A glutamate sat among the oily side chains of a mostly helical patch on the target, a Na+-translocating membrane potential-generating system MpsC domain-containing protein from Chloroflexota. The binder facing this patch was a nanobody. All the structures and binding outcomes described here came from computation, and none from experiment.

Target sequence: MTKKTRSEMEDEFSKAMIRFEKDYFGRGSVEARTYILHDMILVRLRGILTPAEQTLAESREGMLMVKDTRRQLFETARPHLVEMVRQITGARMISLHSDMSTSSGERIVVLIVDTNLSNPG

Starting nanobody: QVQLVESGGGLVQAGGSLRLSCAASGSFSGAPYAGWYRQAPGKQRELVAVISSNGRTFYADSVEGRSTISSDNAKNTVYLQLSSLKPEDTAVYYCNAIVGYTSPRGPGGEYWGQGTQVTVSS

In silico complex, binder last:
């Protein structure tokens, strides 16, 4: 029997999300923190802008372009996130919600799963 | 894998024009945006122009009004037309592209070319 604790799943998810950002966007400076709240996996990512994006984001118009582009890229990576949820938690991903702050270079990701992961009673 | 190769640089007199080309091995049709940056001797690399996959463009103030970025998806090529060139435009010009993840371990990420020299004489 190898059931993971909530804390172990959170740690694994944070590490997996850092690798995801590196593999997907080519950057290794990302910080991630994960909170599992019932059937929700919330991930806060920091430092996600590339050097090119940091330069572009110096204006409001450029920052909006980065946000739209990152949304499009994130959608292409959805199958990877589905598999990540399954492998770390054993649960099935129901829905994915994500947005990026145009002023801070942070991304919030919320993954809704089919199981209460924090304390199923 | 995506490889980016710049061409079209060279020596040009002030007031002249150049067209830079960036050809990709692989598809730009999946790239969210591509663009041009430049680096003059002793300076940091700076943005010149960017074009997004939906055709939106962005230009640095230093080249706005004197530059046009465009793409030809059939040739996997992005172009930068520079006109009214000034000695301060002298730099190595680099092509940049950001492409999406095509599989769990596909070639997503940020890519840069090796650069093409533009020298503007007075």
């Amino acid at each position: 029997m190898t059931k993971k604790t909530r804390s172990e799943m959170e740690d694994e998810f944070s590490k997996a999300m850092i690798r995801f950002e590196k593999d997907y966007f080519g950057r290794g400076s990302v910080e991630a923190r994960t909170y599992i709240l019932h059937d929700m996996i919330l991930v806060r990512l920091r430092g996600i802008l590339t050097p090119a994006e940091q330069t572009l984001a110096e204006s409001r118009e450029g920052m909006l372009m980065v946000k739209d582009t990152r949304r499009q890229l994130f959608e292409t990576a959805r199958p990877h996130l589905v598999e990540m949820v399954r492998q770390i938690t054993g649960a099935r991903m129901i829905s994915l919600h994500s947005d990026m702050s145009t002023s801070s270079g942070e991304r919030i990701v919320v993954l809704i799963v089919d199981t209460n992961l924090s304390n199923p009673g | 894998q995506v490889q980016l190769v710049e061409s079209g640089g060279g020596l040009v007199q002030a007031g002249g024009s150049l067209r830079l080309s960036c050809a990709a091995s692989g598809s730009f049709s999946g790239a969210p945006y591509a663009g041009w940056y430049r680096q003059a001797p002793g300076k940091q690399r700076e943005l010149v122009a960017v074009i997004s996959s939906n055709g939106r463009t962005f230009y640095a103030d230093s080249v706005e009004g004197r530059s046009t970025i465009s793409s030809d998806n059939a040739k996997n090529t992005v172009y930068l037309q520079l006109s009214s060139l000034k000695p301060e435009d002298t730099a190595v010009y680099y092509c940049n592209a950001i492409v999406g993840y095509t599989s769990p371990r596909g070639p997503g990420g940020e890519y840069w070319g090796q650069g093409t020299q533009v020298t503007v004489s007075s």

Residues are numbered sequentially along each chain, not by an antibody scheme. At the start, that glutamate, the target's Glu53, formed a hydrogen bond with the nanobody's Tyr33. CDR2 lay against the target's Leu56 and Met65, the framework against its Ala52 and Thr55, and CDR3 reached its Asp23 and Tyr24. Each step made one or two swaps in the template, meaning the best design so far.

## Step 1: CDR2 and CDR3 together

F58I/I98F was predicted to boost binding. In CDR2, Phe58 had rested on the target's Leu56, Ser59, Glu61 and Gly62, whereas the smaller Ile58 met Glu61 and Met65. In CDR3, Ile98 had lain against the target's Glu53, while Phe98 reached Phe25, Thr50, Arg70 and Leu73. The nanobody's Tyr33 lost contact with the target's Leu56. An aromatic ring plausibly suited the partly hydrophobic surroundings of position 98, but neither swap was tested alone. Both entered the template.

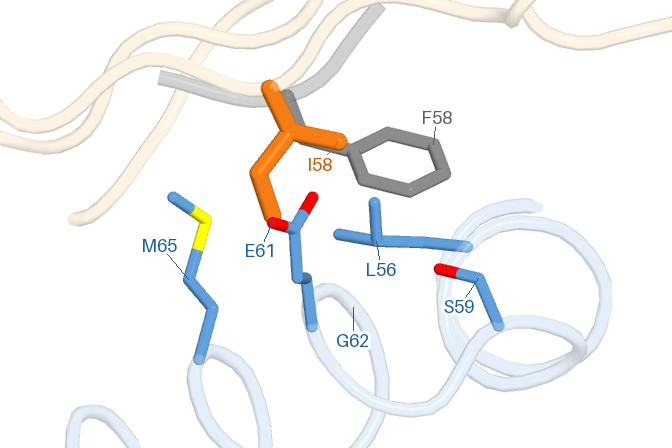
F58I near the target's Leu56, Glu61 and Met65, with the old side chain gray, the new one orange and target residues blue. Dashes in these pictures mark polar contacts in a single prediction; the text follows the consensus of the predictions, so the two can differ.

## Step 2: Two positions in CDR3

Y101W/E110D ranked about level with the template and was not kept. Trp101 gave up the tyrosine's contact with the target's Asp23 but stayed on Tyr24, adding a hydrogen bond between their backbones. The shorter Asp110 still touched the target's Thr50 but lost the glutamate's hydrogen bonds to Thr50 and the Ala52 backbone. The changes may have cancelled, or each may have mattered little.

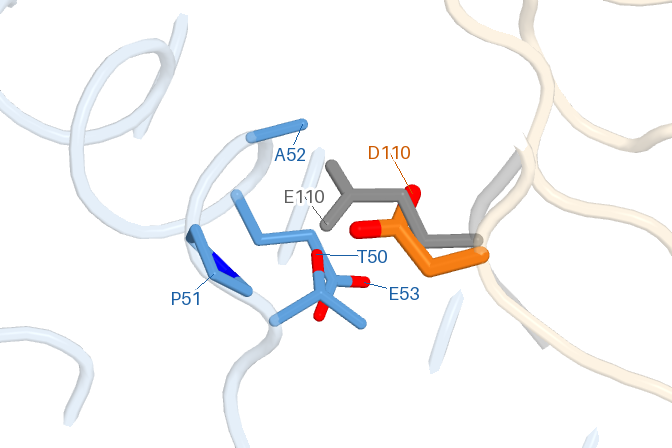
E110D beside the target's Thr50, Pro51, Ala52 and Glu53.

## Step 3: Glutamate at position 58

I58E was far inferior by the score. Ile58 had packed against the target's Glu61 and Met65, but the variant could not be placed on the target with confidence, so its contacts were unknown. A likely explanation was that the swap removed a hydrophobic partner for Met65 and brought a negative charge near Glu61. Isoleucine stayed.

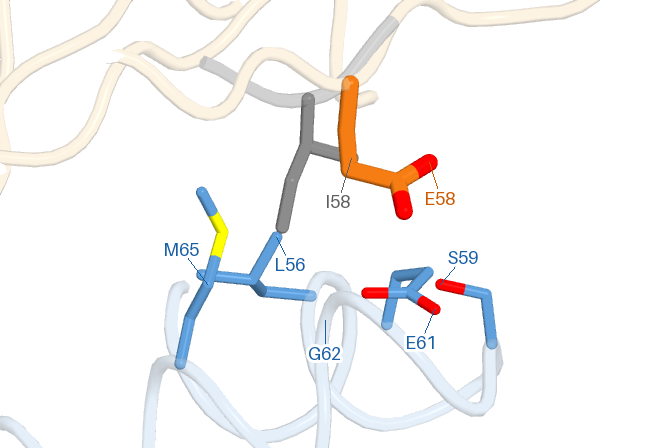
I58E with the target's Leu56, Glu61 and Met65 nearby.

## Step 4: Methionine at position 100

G100M left predicted binding essentially unchanged. Gly100 in CDR3 had only grazed the target's Tyr24, while methionine extended to Phe25 and Leu73. The pairing was chemically reasonable, and the contacts did not explain why it earned nothing. The template kept its glycine.

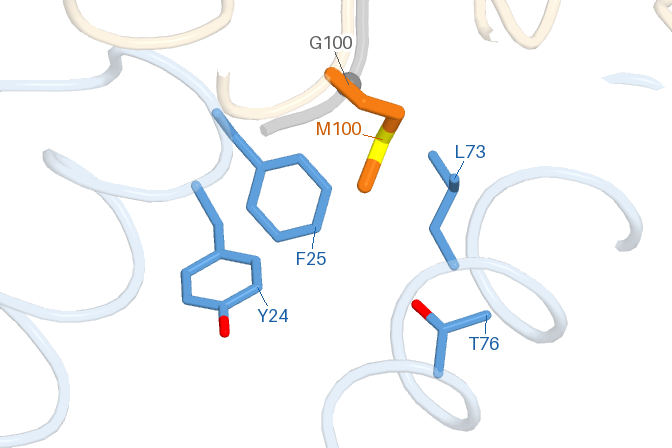
G100M near the target's Tyr24, Phe25 and Leu73.

## Step 5: Phenylalanine at position 101

Y101F was comparable to the template by the score and was set aside. Without its hydroxyl, the CDR3 ring kept the target's Tyr24 as a partner and traded Asp23 for Leu73 and Ala77. The hydroxyl therefore seemed dispensable, and the more hydrophobic neighbours offered no evident advantage.

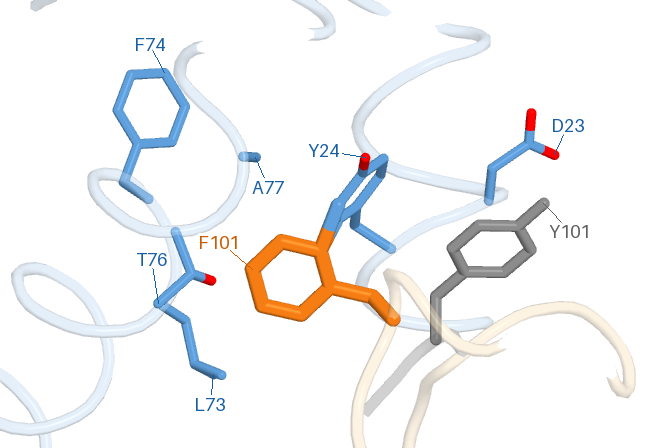
Y101F among the target's Asp23, Tyr24, Leu73 and Ala77.

## Step 6: Positions 57 and 107

T57V/P107Y made no appreciable difference to the ranking. Thr57 in CDR2 had lacked a stable contact, and valine merely brushed the target's Glu61. Pro107 in CDR3 had skimmed the target's Lys22 and Asp23, while tyrosine found no lasting partner. Both positions appeared peripheral, and neither swap was retained.

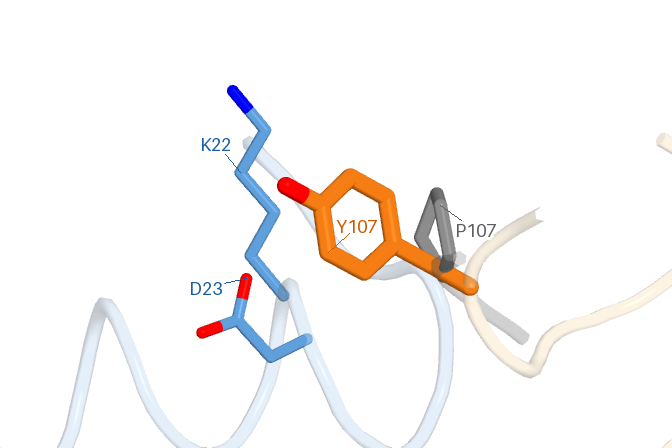
P107Y beside the target's Lys22 and Asp23.

## Step 7: Positions 58 and 110

I58N/E110D was predicted to diminish binding and was dropped. Asn58 touched the target's Leu56 in place of Glu61 and Met65, and the nanobody's Ser52 also lost Met65. Asp110 again forfeited the hydrogen bonds to the target's Thr50 and Ala52. Since E110D had been tolerated alongside Y101W, suspicion fell on the polar residue at 58, although this pair could not settle the matter.

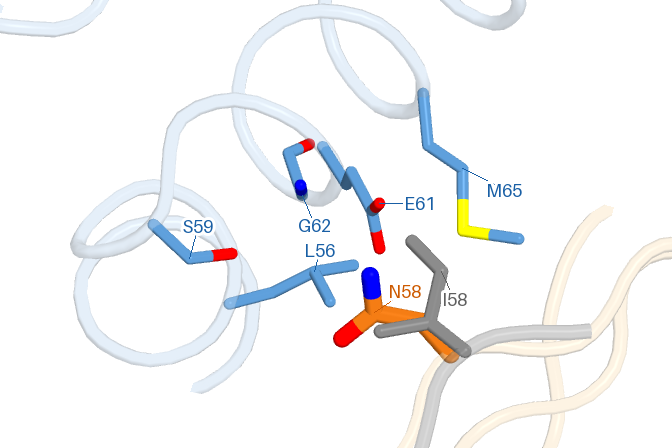
I58N near the target's Leu56, Glu61 and Met65.

## Step 8: Arginine at position 33

Y33R was superior by the score and became part of the template. Tyr33 in CDR1 had hydrogen-bonded to the target's Glu53 and packed against it and Thr69. Arginine kept both partners, formed a salt bridge with Glu53, hydrogen-bonded to Thr69 and reached Met65. The nanobody's Ser53 also gained a hydrogen bond to the target's Gln72. Arginine probably fitted because its long aliphatic stem could pack while its positive tip complemented the glutamate.

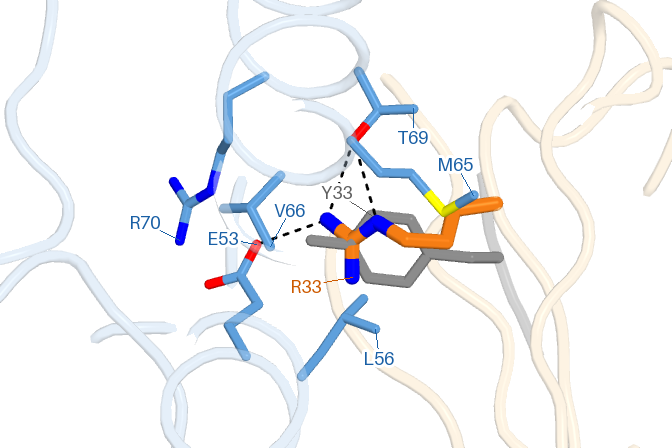
Y33R among the target's Glu53, Met65 and Thr69.

## Step 9: Isoleucine at position 28

With F28I, the ranking held steady. Neither side chain at this CDR1 position made a persistent contact with the target, so exchanging one hydrophobic residue for another presumably had little to act on. Phe28 remained.

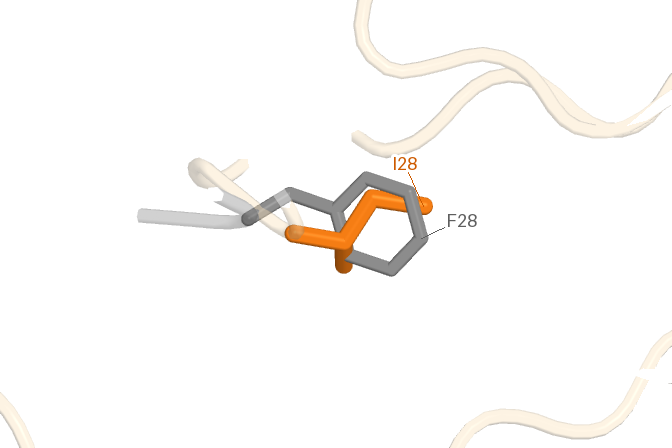
F28I, with no target residue close enough to be drawn.

## Step 10: Leucine at position 33

R33L ranked worse, and arginine was retained. Leucine still packed against the target's Met65 and Thr69 but lost Glu53 entirely, along with the hydrogen bond to Thr69. Other contacts shifted too. The nanobody's Tyr37, Leu47 and Phe98 lost the target's Thr55, Leu56 and Arg70, respectively, while its Pro32, Phe98 and Tyr101 gained Gln72, Thr69 and Thr76. Read with step 8, this suggested that packing alone could not replace arginine's polar interactions.

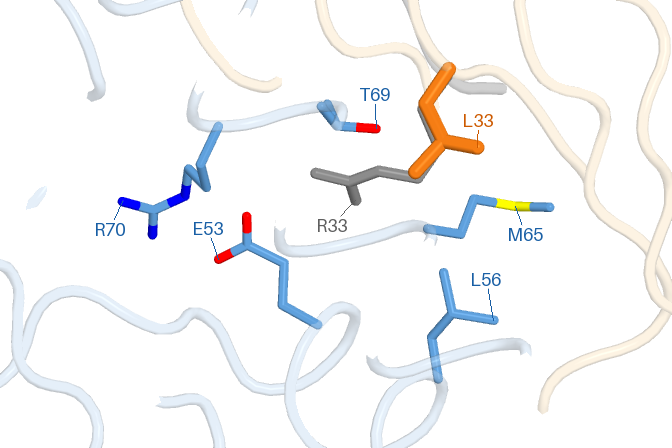
R33L near the target's Glu53, Met65 and Thr69.

## Step 11: Alanine at position 32

P32A was predicted to boost binding and was carried forward. Proline and alanine both rested on the target's Thr69 and Leu73, so the contacts did not account for the gain. Removing the proline ring may have let CDR1 settle more comfortably while leaving a small nonpolar group against the helix.

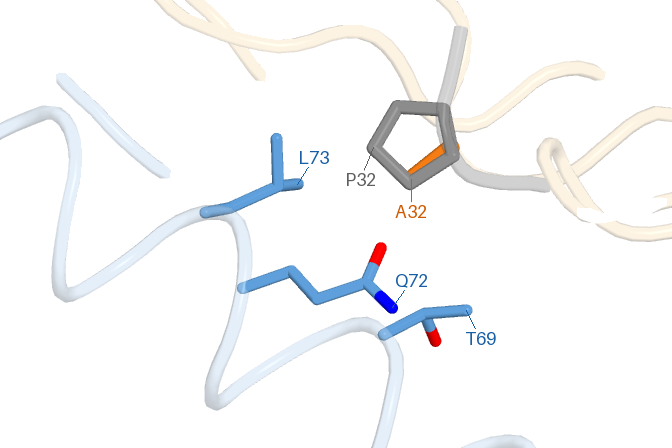
P32A facing the target's Thr69, Gln72 and Leu73.

## Step 12: Lysine at position 56

R56K ranked on a par with the template and was not adopted. The nanobody's Arg56, in CDR2, had made only glancing contact with the target's Glu61 and Met65, and lysine brushed Met65 alone. The swap preserved the charge at the rim of the interface, which fitted the lack of effect.

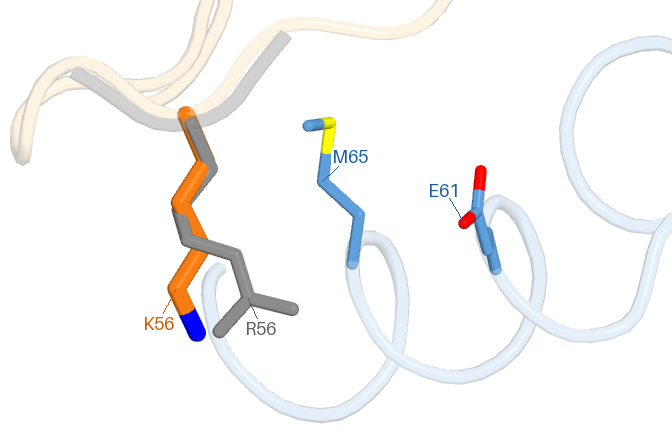
R56K beside the target's Glu61 and Met65.

## Step 13: Leucine at position 108

G108L proved inferior by the score. The backbone of Gly108 in CDR3 had hydrogen-bonded to that of the target's Asp23. Leucine lost this bond and packed against Tyr24, Phe25 and Leu73, while the nanobody's Arg56 gained a salt bridge with the target's Asp68. These additions did not compensate, perhaps because glycine allowed a loop shape that leucine could not adopt. Gly108 was kept.

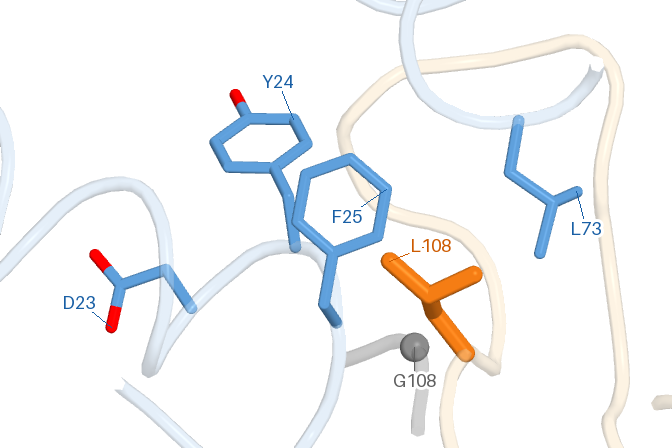
G108L among the target's Asp23, Tyr24, Phe25 and Leu73.

## Step 14: Positions 56 and 101

R56L/Y101S was predicted to leave binding much as it was, and the template stood. The nanobody's Leu56 only grazed the target's Met65, and Ser101 touched the target's Tyr24 as tyrosine had. Unless the swaps offset each other, neither the charge at 56 nor the ring at 101 contributed much.

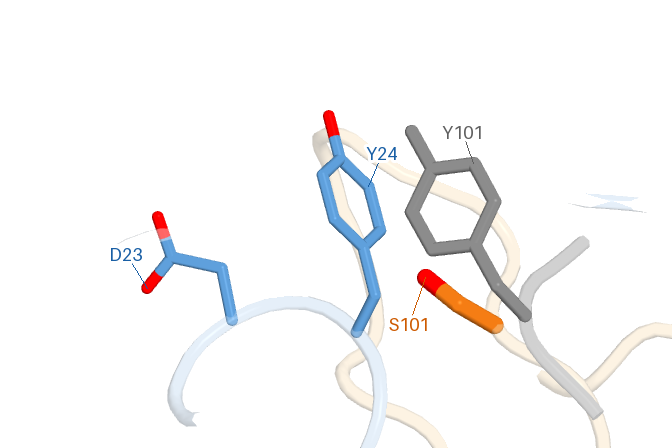
Y101S next to the target's Asp23 and Tyr24.

## Step 15: Arginine at position 98

F98R ranked far worse and was discarded. Phe98 had packed against the target's Phe25, Arg70 and Leu73. Arginine kept Phe25 and Leu73, hydrogen-bonded to the Phe25 backbone and formed a salt bridge with Glu53, but it also brought its positive charge close to Arg70. Repulsion and the loss of the aromatic ring probably outweighed the new bonds. Pairing with the target's Glu53 was evidently not enough in itself.

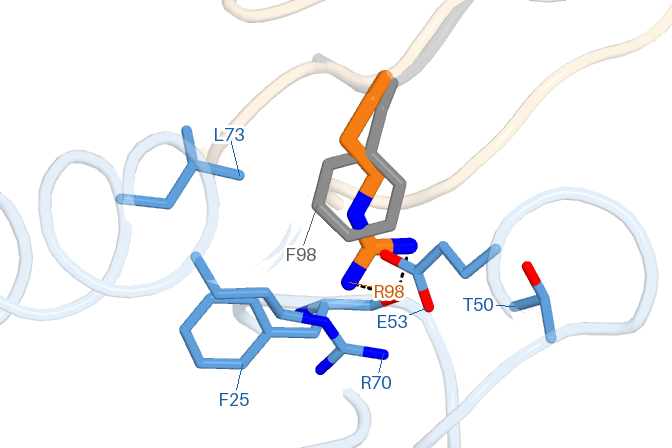
F98R among the target's Phe25, Glu53, Arg70 and Leu73.

## Step 16: Leucine at position 109

G109L was predicted to diminish binding and was not kept. Gly109 in CDR3 had lightly touched the target's Tyr24, Phe25 and Gly26. Leucine packed on Phe25, but the nanobody's Phe98 lost that same partner, and its Gly108 lost the backbone hydrogen bond to the target's Asp23. The added bulk seemed to displace more useful interactions.

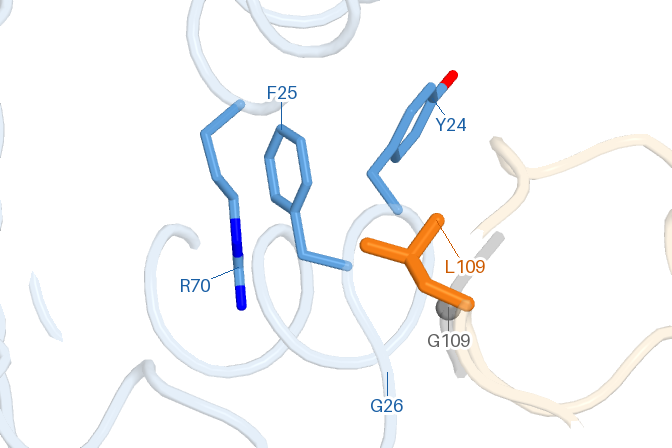
G109L near the target's Tyr24, Phe25 and Gly26.

## The resulting design and its site

The best design carried P32A/Y33R/F58I/I98F. It ranked far better than the starting nanobody, and its predicted interface was of moderate confidence.

Final nanobody: QVQLVESGGGLVQAGGSLRLSCAASGSFSGAARAGWYRQAPGKQRELVAVISSNGRTIYADSVEGRSTISSDNAKNTVYLQLSSLKPEDTAVYYCNAFVGYTSPRGPGGEYWGQGTQVTVSS

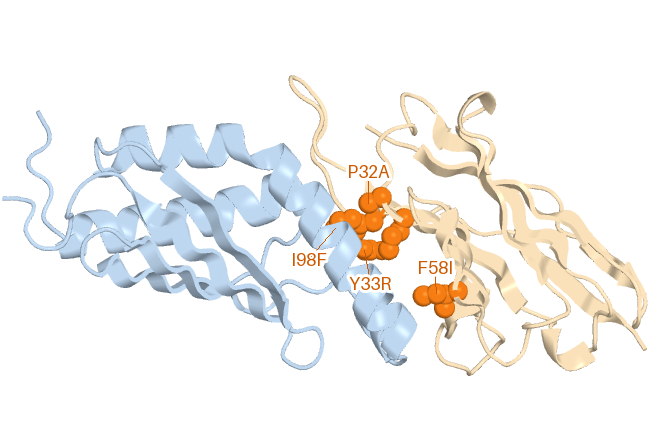
The whole final complex, with the target pale blue, the nanobody pale orange and side chains that differ from the start as orange spheres.

The predictions favored a binder with arginine at 33, pairing with the target's Glu53 and Thr69, and a small alanine at 32, against Thr69 and Leu73. They favored hydrophobic residues at 58 and 98: isoleucine against the target's Met65, and phenylalanine among its Phe25, Arg70 and Leu73. Glycines at 108 and 109 were preferred to leucine, apparently preserving the backbone bond to the target's Asp23.

The nanobody's Tyr37, Leu47, Val50, Ser52, Ser53 and Trp112 also lined the interface but were never varied, and Glu110 was changed only in pairs. Positions 28, 56, 57, 100, 101 and 107 tolerated the swaps tried without gain. The models argued against an acidic, and probably any polar, residue at 58 near the target's Glu61, a positive charge at 98 near its Arg70, a purely hydrophobic residue at 33, and bulk at the two CDR3 glycines, 108 and 109.